# Editing a minibinder against a Chlorobium sigma-24 subunit

The target is the RNA polymerase sigma-24 subunit, ECF subfamily, from Chlorobium, or possibly one domain of it.

Target sequence: MTAKKREPMDLLDEIYSLGFWMTGSLKKTNELVYRTYQKLDSSASEIRVIKTFRDVYYDLFSLDDVTCREKASCFPDENLLVLLRQQETDRKMSVLFSEICGLKHRAISMIIGKPLDTVRLMLSSGRKSIADGLLVILTWIEPSLII

Starting binder sequence: SRRVRRRIRAIEEVGEEEEDFRRAAEEIVRELERLLEDYGDDEEELRRRAFAVFMRYMSELLKYGPKIYKALMAQ

Co-folded model of the target and the binder:
Amino acid sequence: MTAKKREPMDLLDEIYSLGFWMTGSLKKTNELVYRTYQKLDSSASEIRVIKTFRDVYYDLFSLDDVTCREKASCFPDENLLVLLRQQETDRKMSVLFSEICGLKHRAISMIIGKPLDTVRLMLSSGRKSIADGLLVILTWIEPSLII
Amino acid sequence: SRRVRRRIRAIEEVGEEEEDFRRAAEEIVRELERLLEDYGDDEEELRRRAFAVFMRYMSELLKYGPKIYKALMAQ
Repeated sequence: MTAKKREPMDLLDEIYSLGFWMTGSLKKTNELVYRTYQKLDSSASEIRVIKTFRDVYYDLFSLDDVTCREKASCFPDENLLVLLRQQETDRKMSVLFSEICGLKHRAISMIIGKPLDTVRLMLSSGRKSIADGLLVILTWIEPSLII
Repeated sequence: SRRVRRRIRAIEEVGEEEEDFRRAAEEIVRELERLLEDYGDDEEELRRRAFAVFMRYMSELLKYGPKIYKALMAQ
């Protein structure tokens, strides 16, 4: 059995890009990347690195949606709100894991903890959302691009 | 067309600095410049066709997104 071995730091560019697209902020990305690598040693596999990224993301940002809390009447059931946010976050992550890190559907299934058929649906629906996000993010960065 | 030109310049800069992205950047730049020539006066059509280019090169754009963003902000 032969496998291509990459050190965890060889994934730094990929993990940084994951953080950028998940947070929309270079400062938040720096913190996320730093804390991810704090939890890893040199023996960590690529899947372990990416799983750790997801764990750290949820630790830092999963409850950081002030907009929904400021609109308390938007979601009266806080458990449902958390589930919807997790579902959207994992859909976005599954696309980024595939497109940035090259993970196959089975690896994504293991990291996110969803059945393979669910991952296929998440990737299909999420790709359109990410592409729309690419166009919108560029216009958010430079408002003159809207016109 | 202004949005497309800014994206083209940012993509071009990253392609000049990152060898692994250079070929994809050249292809993306070529396609976007063709769209500006063919559809430059039709913002709606230009946006739709630029979207198709971004979908085609999604992996490369996502992978190099932070660098493209930094290049765009430097303009």

Every structure and binding outcome here is a computed prediction, not a measurement.

## Phe54Glu

Phe54Glu, in the binder's third helix, is predicted to destabilize the complex severely. Phe54 rests against the target's Leu135 and Leu138, whereas the glutamate variant cannot be placed reliably. Burying a carboxylate among leucines probably costs it water without offering a polar partner. The starting design remains the incumbent, the best design so far.

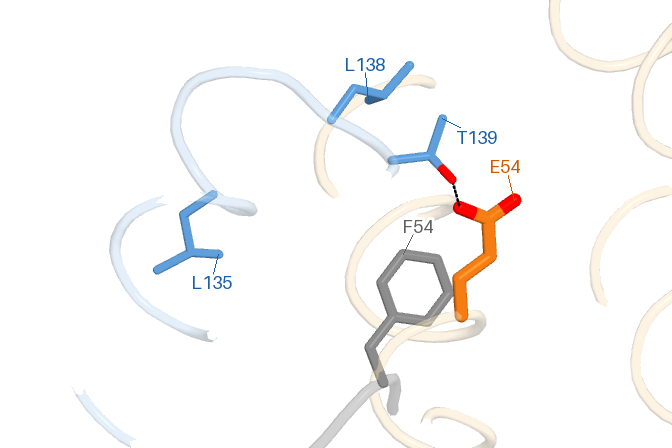
Phe54Glu beside target Leu135, Leu138 and Thr139, with the old side chain gray, the new one orange and target residues blue. Each close-up shows one of several predicted models, with close polar atoms joined by dashes; a bond that most other predictions lack is treated as absent in the text.

## Leu62Glu

With Leu62Glu, also in helix 3, predicted affinity falls sharply. Leu62 nestles among target Trp21, Leu96, Glu99, Ile100 and Ile130 and makes a backbone hydrogen bond to Trp21. The variant has no dependable bound arrangement and is dropped. Glutamate seems doubly unsuitable here, since the pocket is mostly nonpolar and already contains an acid.

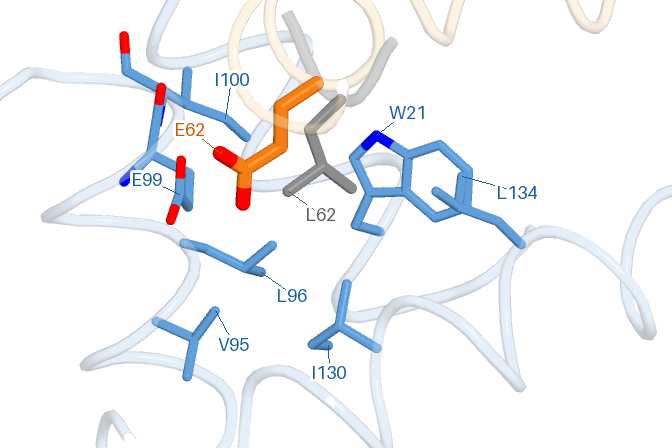
Leu62Glu laid onto the incumbent's pose, among target Trp21, Leu96, Glu99, Ile100 and Ile130.

## Arg7Leu

Arg7Leu, in helix 1, ranks about level with the incumbent. Arginine only grazes target Leu138, while leucine settles against it. Binder Arg3 also gains contact with target Thr139 and Trp140, and binder Phe54 with target Leu134. Extra contacts do not necessarily improve a prediction, and this edit is not kept.

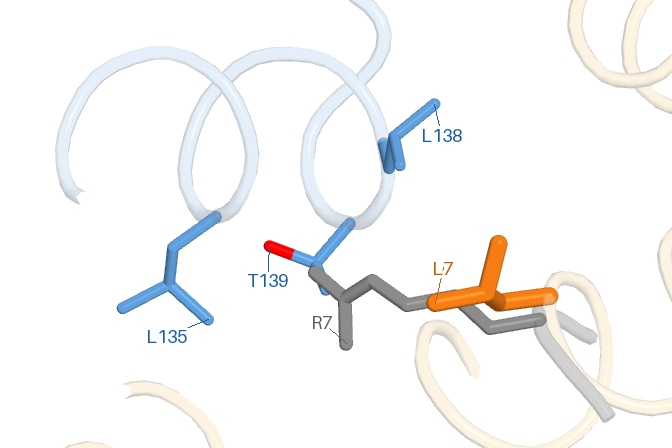
Arg7Leu near target Leu135, Leu138 and Thr139.

## Leu62Phe

Leu62Phe gives a much poorer predicted binder. The ring keeps most of leucine's partners but trades target Ile130 for Ile141. The binder moves, and its Phe51 loses target Leu135. Since both side chains are nonpolar, the pocket appears to select for size and shape as well. Leucine stays.

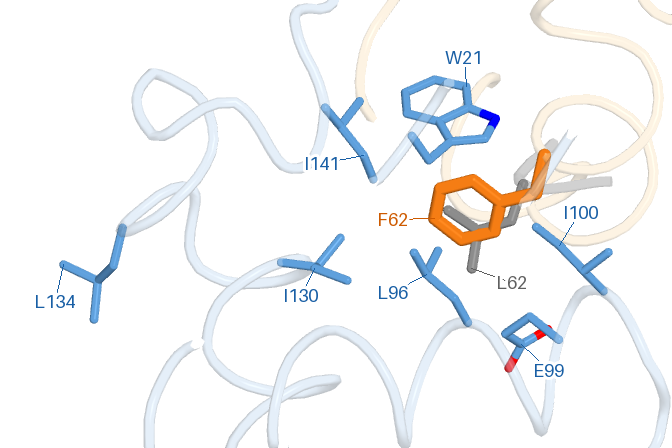
Leu62Phe among target Trp21, Leu96, Ile100, Ile130 and Ile141.

## Met55Thr

Met55Thr, in helix 3, is computed to be unfavorable. Methionine reaches target Ala131, but threonine finds no lasting partner. Its short, beta-branched side chain may both fall short of the target and suit the helix poorly. The incumbent is unchanged.

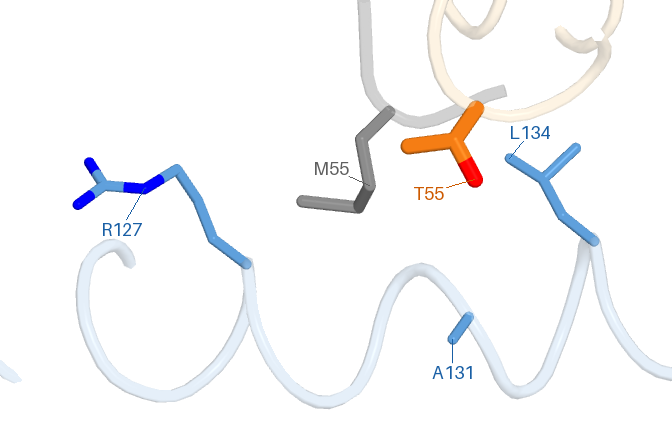
Met55Thr opposite target Arg127, Ala131 and Leu134.

## Arg7His and Arg47Ala

The variant combining Arg7His in helix 1 with Arg47Ala in helix 3 ranks lower. Histidine skims target Leu138 much as arginine does, while alanine gives up a faint contact with target Ile146. These marginal contacts do not explain the decline, and neither edit can be blamed alone. Both are discarded.

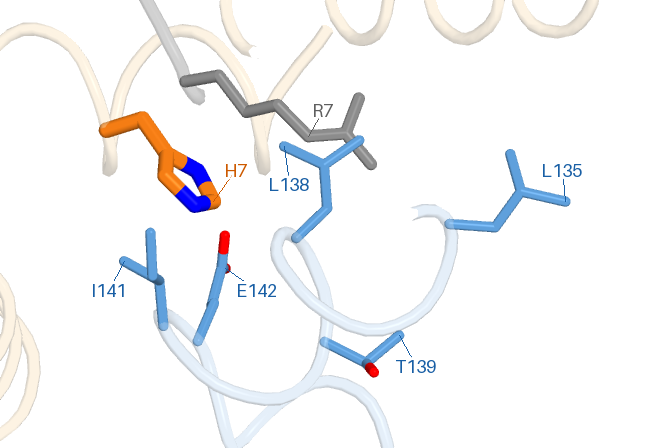
Arg7His near target Leu138, Ile141 and Glu142.

## Glu16Asp and Phe54Ala

With Glu16Asp in helix 1 and Phe54Ala in helix 3, predicted affinity rises. Position 16 has no persistent target partner in either form. Position 54 exchanges target Leu135 and Leu138 for Ala131, and the binder resettles. Its Leu32, in helix 2, now meets target Leu138 and Glu142, although its Glu33 comes near that same negative Glu142 and its Phe51 loses target Leu135.

Removing the ring plausibly lets helix 2 approach, but this variant does not separate the edits. Both pass into the new incumbent.

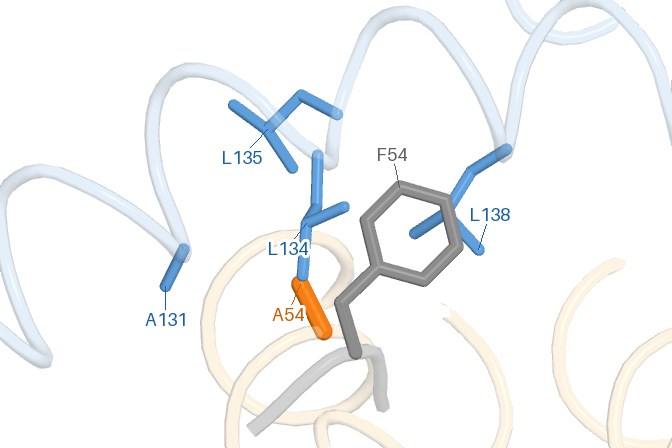
Phe54Ala, with the old binder laid onto the new pose, beside target Ala131, Leu134, Leu135 and Leu138.

## Ala54Trp and Tyr69Phe

Together, Ala54Trp and Tyr69Phe, both in helix 3, are computed to be strongly unfavorable. In the incumbent, Ala54 faces target Ala131 and Tyr69 lies against target Phe20 and Leu26. No trustworthy placement emerges for the variant. Tryptophan may crowd the interface, though losing the tyrosine hydroxyl could also matter. Neither edit is retained.

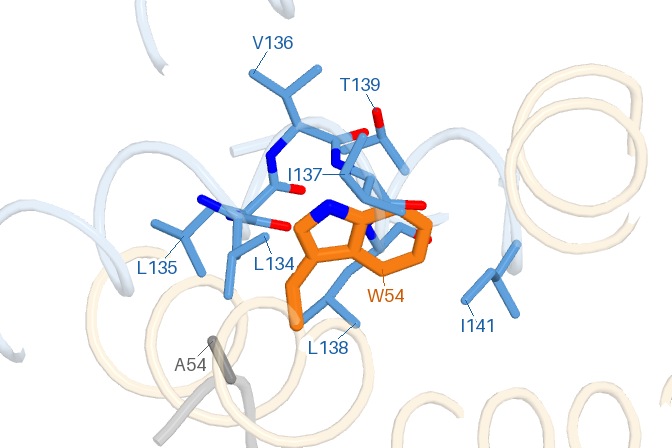
Ala54Trp laid onto the incumbent's pose, near target Leu134, Leu135 and Leu138.

## Tyr69Pro

Tyr69Pro ranks far below the incumbent. It removes the ring that meets target Phe20 and Leu26, and the binder's position becomes uncertain. Proline also lacks the backbone amide hydrogen used in helical bonding, so it may distort helix 3 as well as shrink the contact surface. Tyrosine is kept.

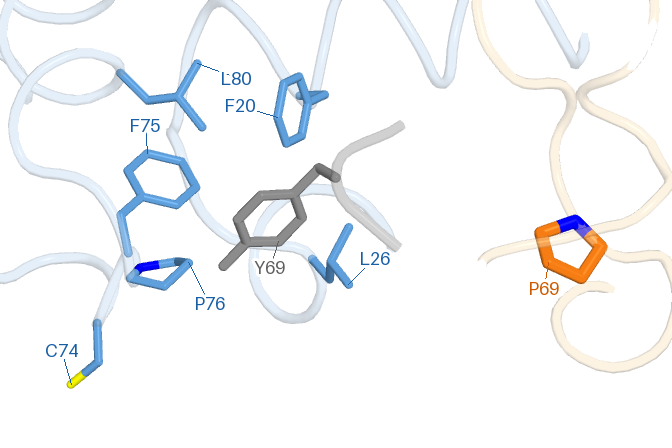
Tyr69Pro laid onto the incumbent's pose, near target Phe20, Leu26 and Pro76.

## Ala54Ile and Leu62Ile

Pairing Ala54Ile with Leu62Ile is predicted to destabilize the complex greatly. The incumbent's Ala54 touches target Ala131, and its Leu62 fills the target's Trp21 pocket, which now includes Leu134. The variant yields no reliable arrangement and is set aside. Added bulk at 54 or branching nearer the backbone at 62 could each spoil the fit.

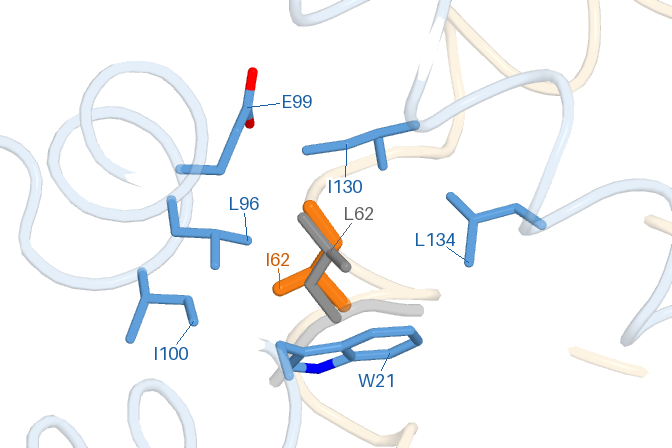
Leu62Ile among target Trp21, Leu96, Ile100, Ile130 and Leu134.

## Phe51Ile and Met58Trp

Phe51Ile and Met58Trp, both in helix 3, produce a far poorer predicted binder. Position 51 leaves target Lys128, Ala131 and Asp132 for Leu135. Position 58 keeps target Glu99, Ile130 and Leu134 but loses Arg127 and Ala131. As the binder moves, its Leu32 and Leu36 lose target Glu142 and Ser144, respectively. Either edit might upset the fit around target Ala131, and neither goes forward.

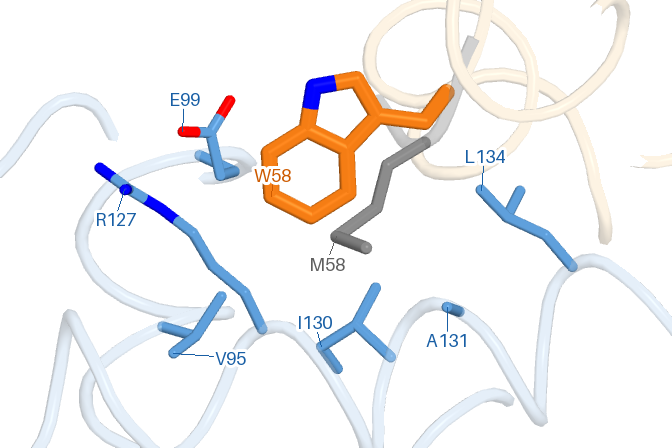
Met58Trp beside target Glu99, Arg127, Ile130, Ala131 and Leu134.

## Ala54Leu

Predicted affinity falls with Ala54Leu. Leucine contacts target Leu134 and Leu135 instead of Ala131, and the binder is displaced. New contacts appear, including binder Glu43 with target Ile147 and binder Leu72 with target Ile141, but binder Leu32 and Leu36 both lose target Glu142. As a single edit, this supports the idea that a small residue at 54 helps seat helix 2. Alanine stays.

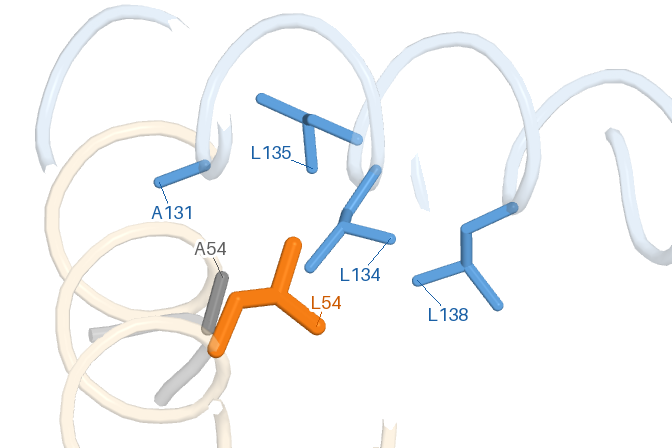
Ala54Leu facing target Ala131, Leu134, Leu135 and Leu138.

## Lys63Asn

Lys63Asn, in helix 3, is computed to be highly unfavorable. Lys63 makes a backbone hydrogen bond to target Ser17 and leans on target Ile100. In the repositioned variant, asparagine does neither and merely brushes target Phe20. Lysine's long, flexible chain probably supplies reach that asparagine lacks. The incumbent holds.

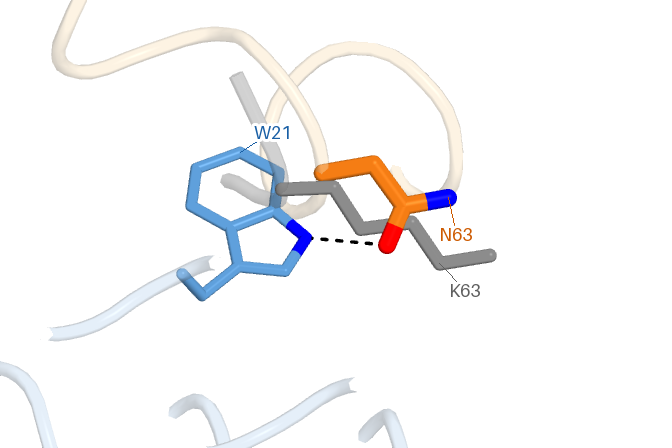
Lys63Asn near target Trp21, with the old binder laid onto the new pose.

## Leu62Glu and Lys70Met

The variant carrying Leu62Glu and Lys70Met ranks much lower. The incumbent's Leu62 occupies the target's Trp21 pocket, and its Lys70, late in helix 3, touches target Leu26. The variant's placement is too uncertain to assign contacts. Leu62Glu alone is very damaging in the starting design and could suffice here, so the effect of Lys70Met is unknown. Both are dropped.

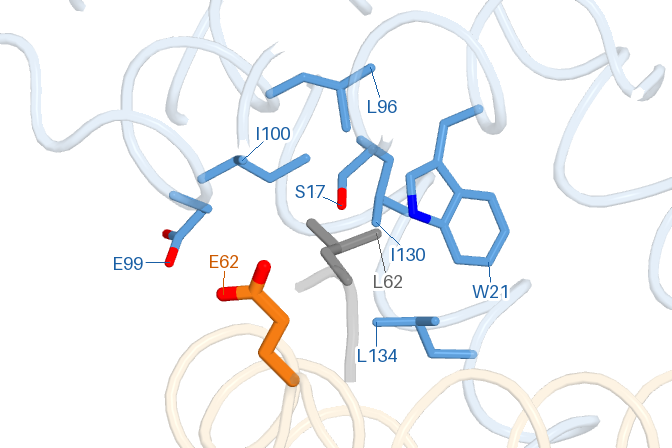
Leu62Glu laid onto the incumbent's pose, near target Trp21, Leu96, Glu99 and Leu134.

## Leu32Arg and Ile68Trp

With Leu32Arg in helix 2 and Ile68Trp in helix 3, predicted affinity falls steeply. Leu32 sits against target Leu138 and Glu142, whereas arginine only skims these and target Ile137 and Ile141. Tryptophan loses isoleucine's slight contact with target Trp140. The binder also moves, separating its Leu36 from target Glu142 and Ser144.

Arginine might seem a natural partner for a glutamate, but the surrounding patch is largely nonpolar and may prefer leucine. The edits' effects cannot be separated, and neither is kept.

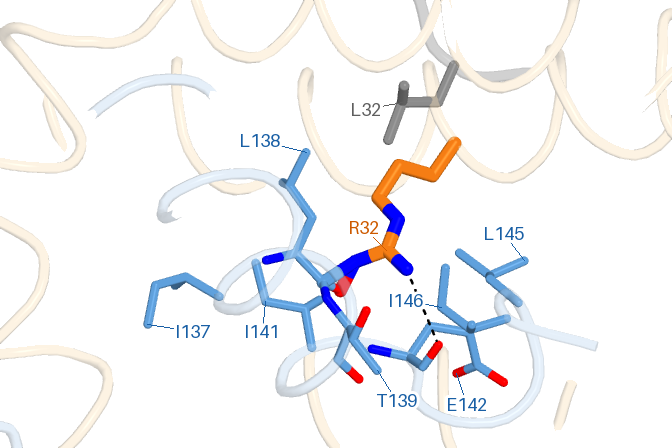
Leu32Arg beside target Ile137, Leu138, Ile141 and Glu142.

## Glu33Asp and Leu36Met

Glu33Asp and Leu36Met, both in helix 2, leave predicted affinity essentially unchanged. Aspartate still holds a negative charge near target Glu142. Methionine keeps target Ser144 and Leu145 but loses Glu142, while binder Leu32 gains target Ile141. These conservative edits seem to rearrange contacts without removing the likely repulsion, and the incumbent stands.

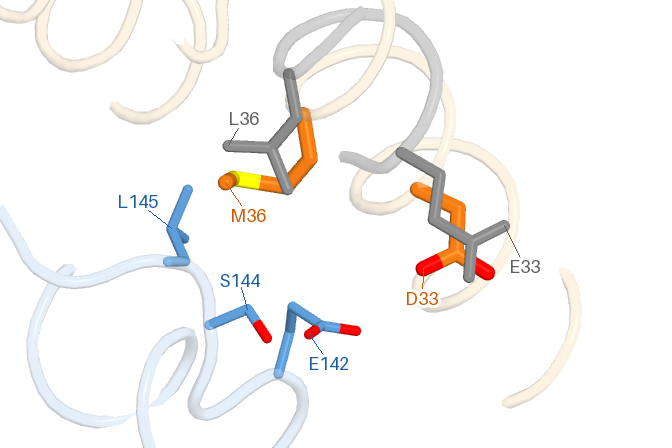
Leu36Met and Glu33Asp beside target Glu142, Ser144 and Leu145.

## Met55Glu

Met55Glu is predicted to stabilize the complex substantially. Methionine lies against target Arg127 and Ala131, and glutamate instead makes a backbone hydrogen bond to Arg127. In helix 1, binder Arg7 and Ile11 gain target Trp140, with Ile11 also reaching target Ile141. Meanwhile, binder Arg47 loses target Leu135 and Ile147, and binder Leu61 loses target Leu138.

The positive neighborhood of target Arg127 and Lys128 plausibly suits an acid, although Glu55 forms no modeled salt bridge. Glutamate is also longer and more helix-friendly than the threonine tried here. This variant becomes the incumbent.

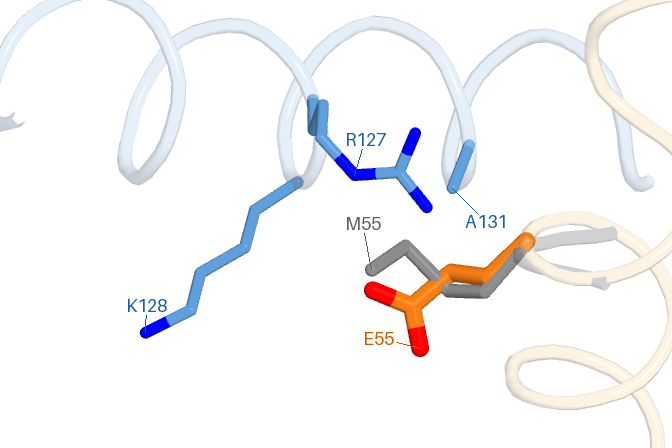
Met55Glu opposite target Arg127, Lys128 and Ala131.

## Tyr69Val

Tyr69Val makes a far poorer predicted binder. Valine retains target Phe20 but not Leu26. Binder Arg47 regains target Ile147, yet binder Arg7 and Ile11 lose target Trp140, and binder Ile8 loses target Pro143. Taken with the proline variant, this suggests that position 69 needs a side chain large enough to span both of its partners. The edit is rejected.

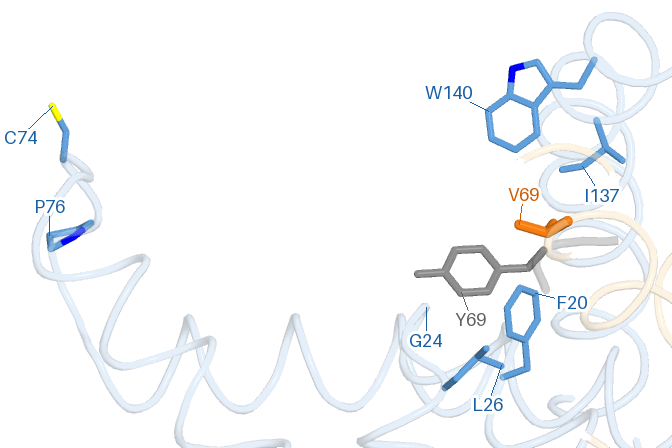
Tyr69Val near target Phe20, Leu26, Pro76 and Trp140.

## The final design

The best design overall carries Glu16Asp, Phe54Ala and Met55Glu. It ranks far higher than the start, and its interface is modeled with confidence.

Final binder sequence: SRRVRRRIRAIEEVGDEEEDFRRAAEEIVRELERLLEDYGDDEEELRRRAFAVAERYMSELLKYGPKIYKALMAQ

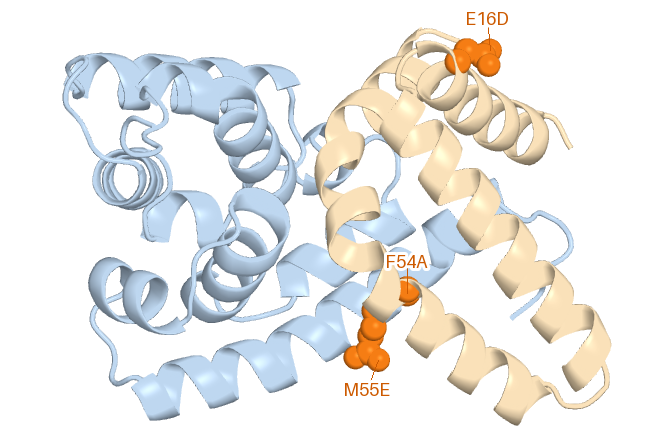
The whole final complex, with the target pale blue, the binder pale orange, and the side chains changed by Glu16Asp, Phe54Ala and Met55Glu as orange spheres.

## What this target wants from a binder

The predictions favor an interface carried by binder helix 3. They prefer leucine at 62 in the target's Trp21 pocket, lysine at 63 near target Ser17, and tyrosine at 69 across target Phe20 and Leu26. Around target Ala131, they favor a small alanine at 54, flanked by Phe51 and Met58, though those two were only edited together. Glutamate is preferred at 55, beside target Arg127.

The other helices add largely nonpolar support. Binder Leu32 and Leu36 cover the target stretch from Leu138 to Leu145, and binder Ile8 and Ile11 meet target Pro143, Trp140 and Ile141.

The predictions argue against bulk or acid at 54, glutamate or phenylalanine at 62, threonine at 55, asparagine at 63, and proline or valine at 69. Local surroundings appear decisive: glutamate is computed to be strongly unfavorable at 54, facing leucines, and strongly favorable at 55, facing basic residues.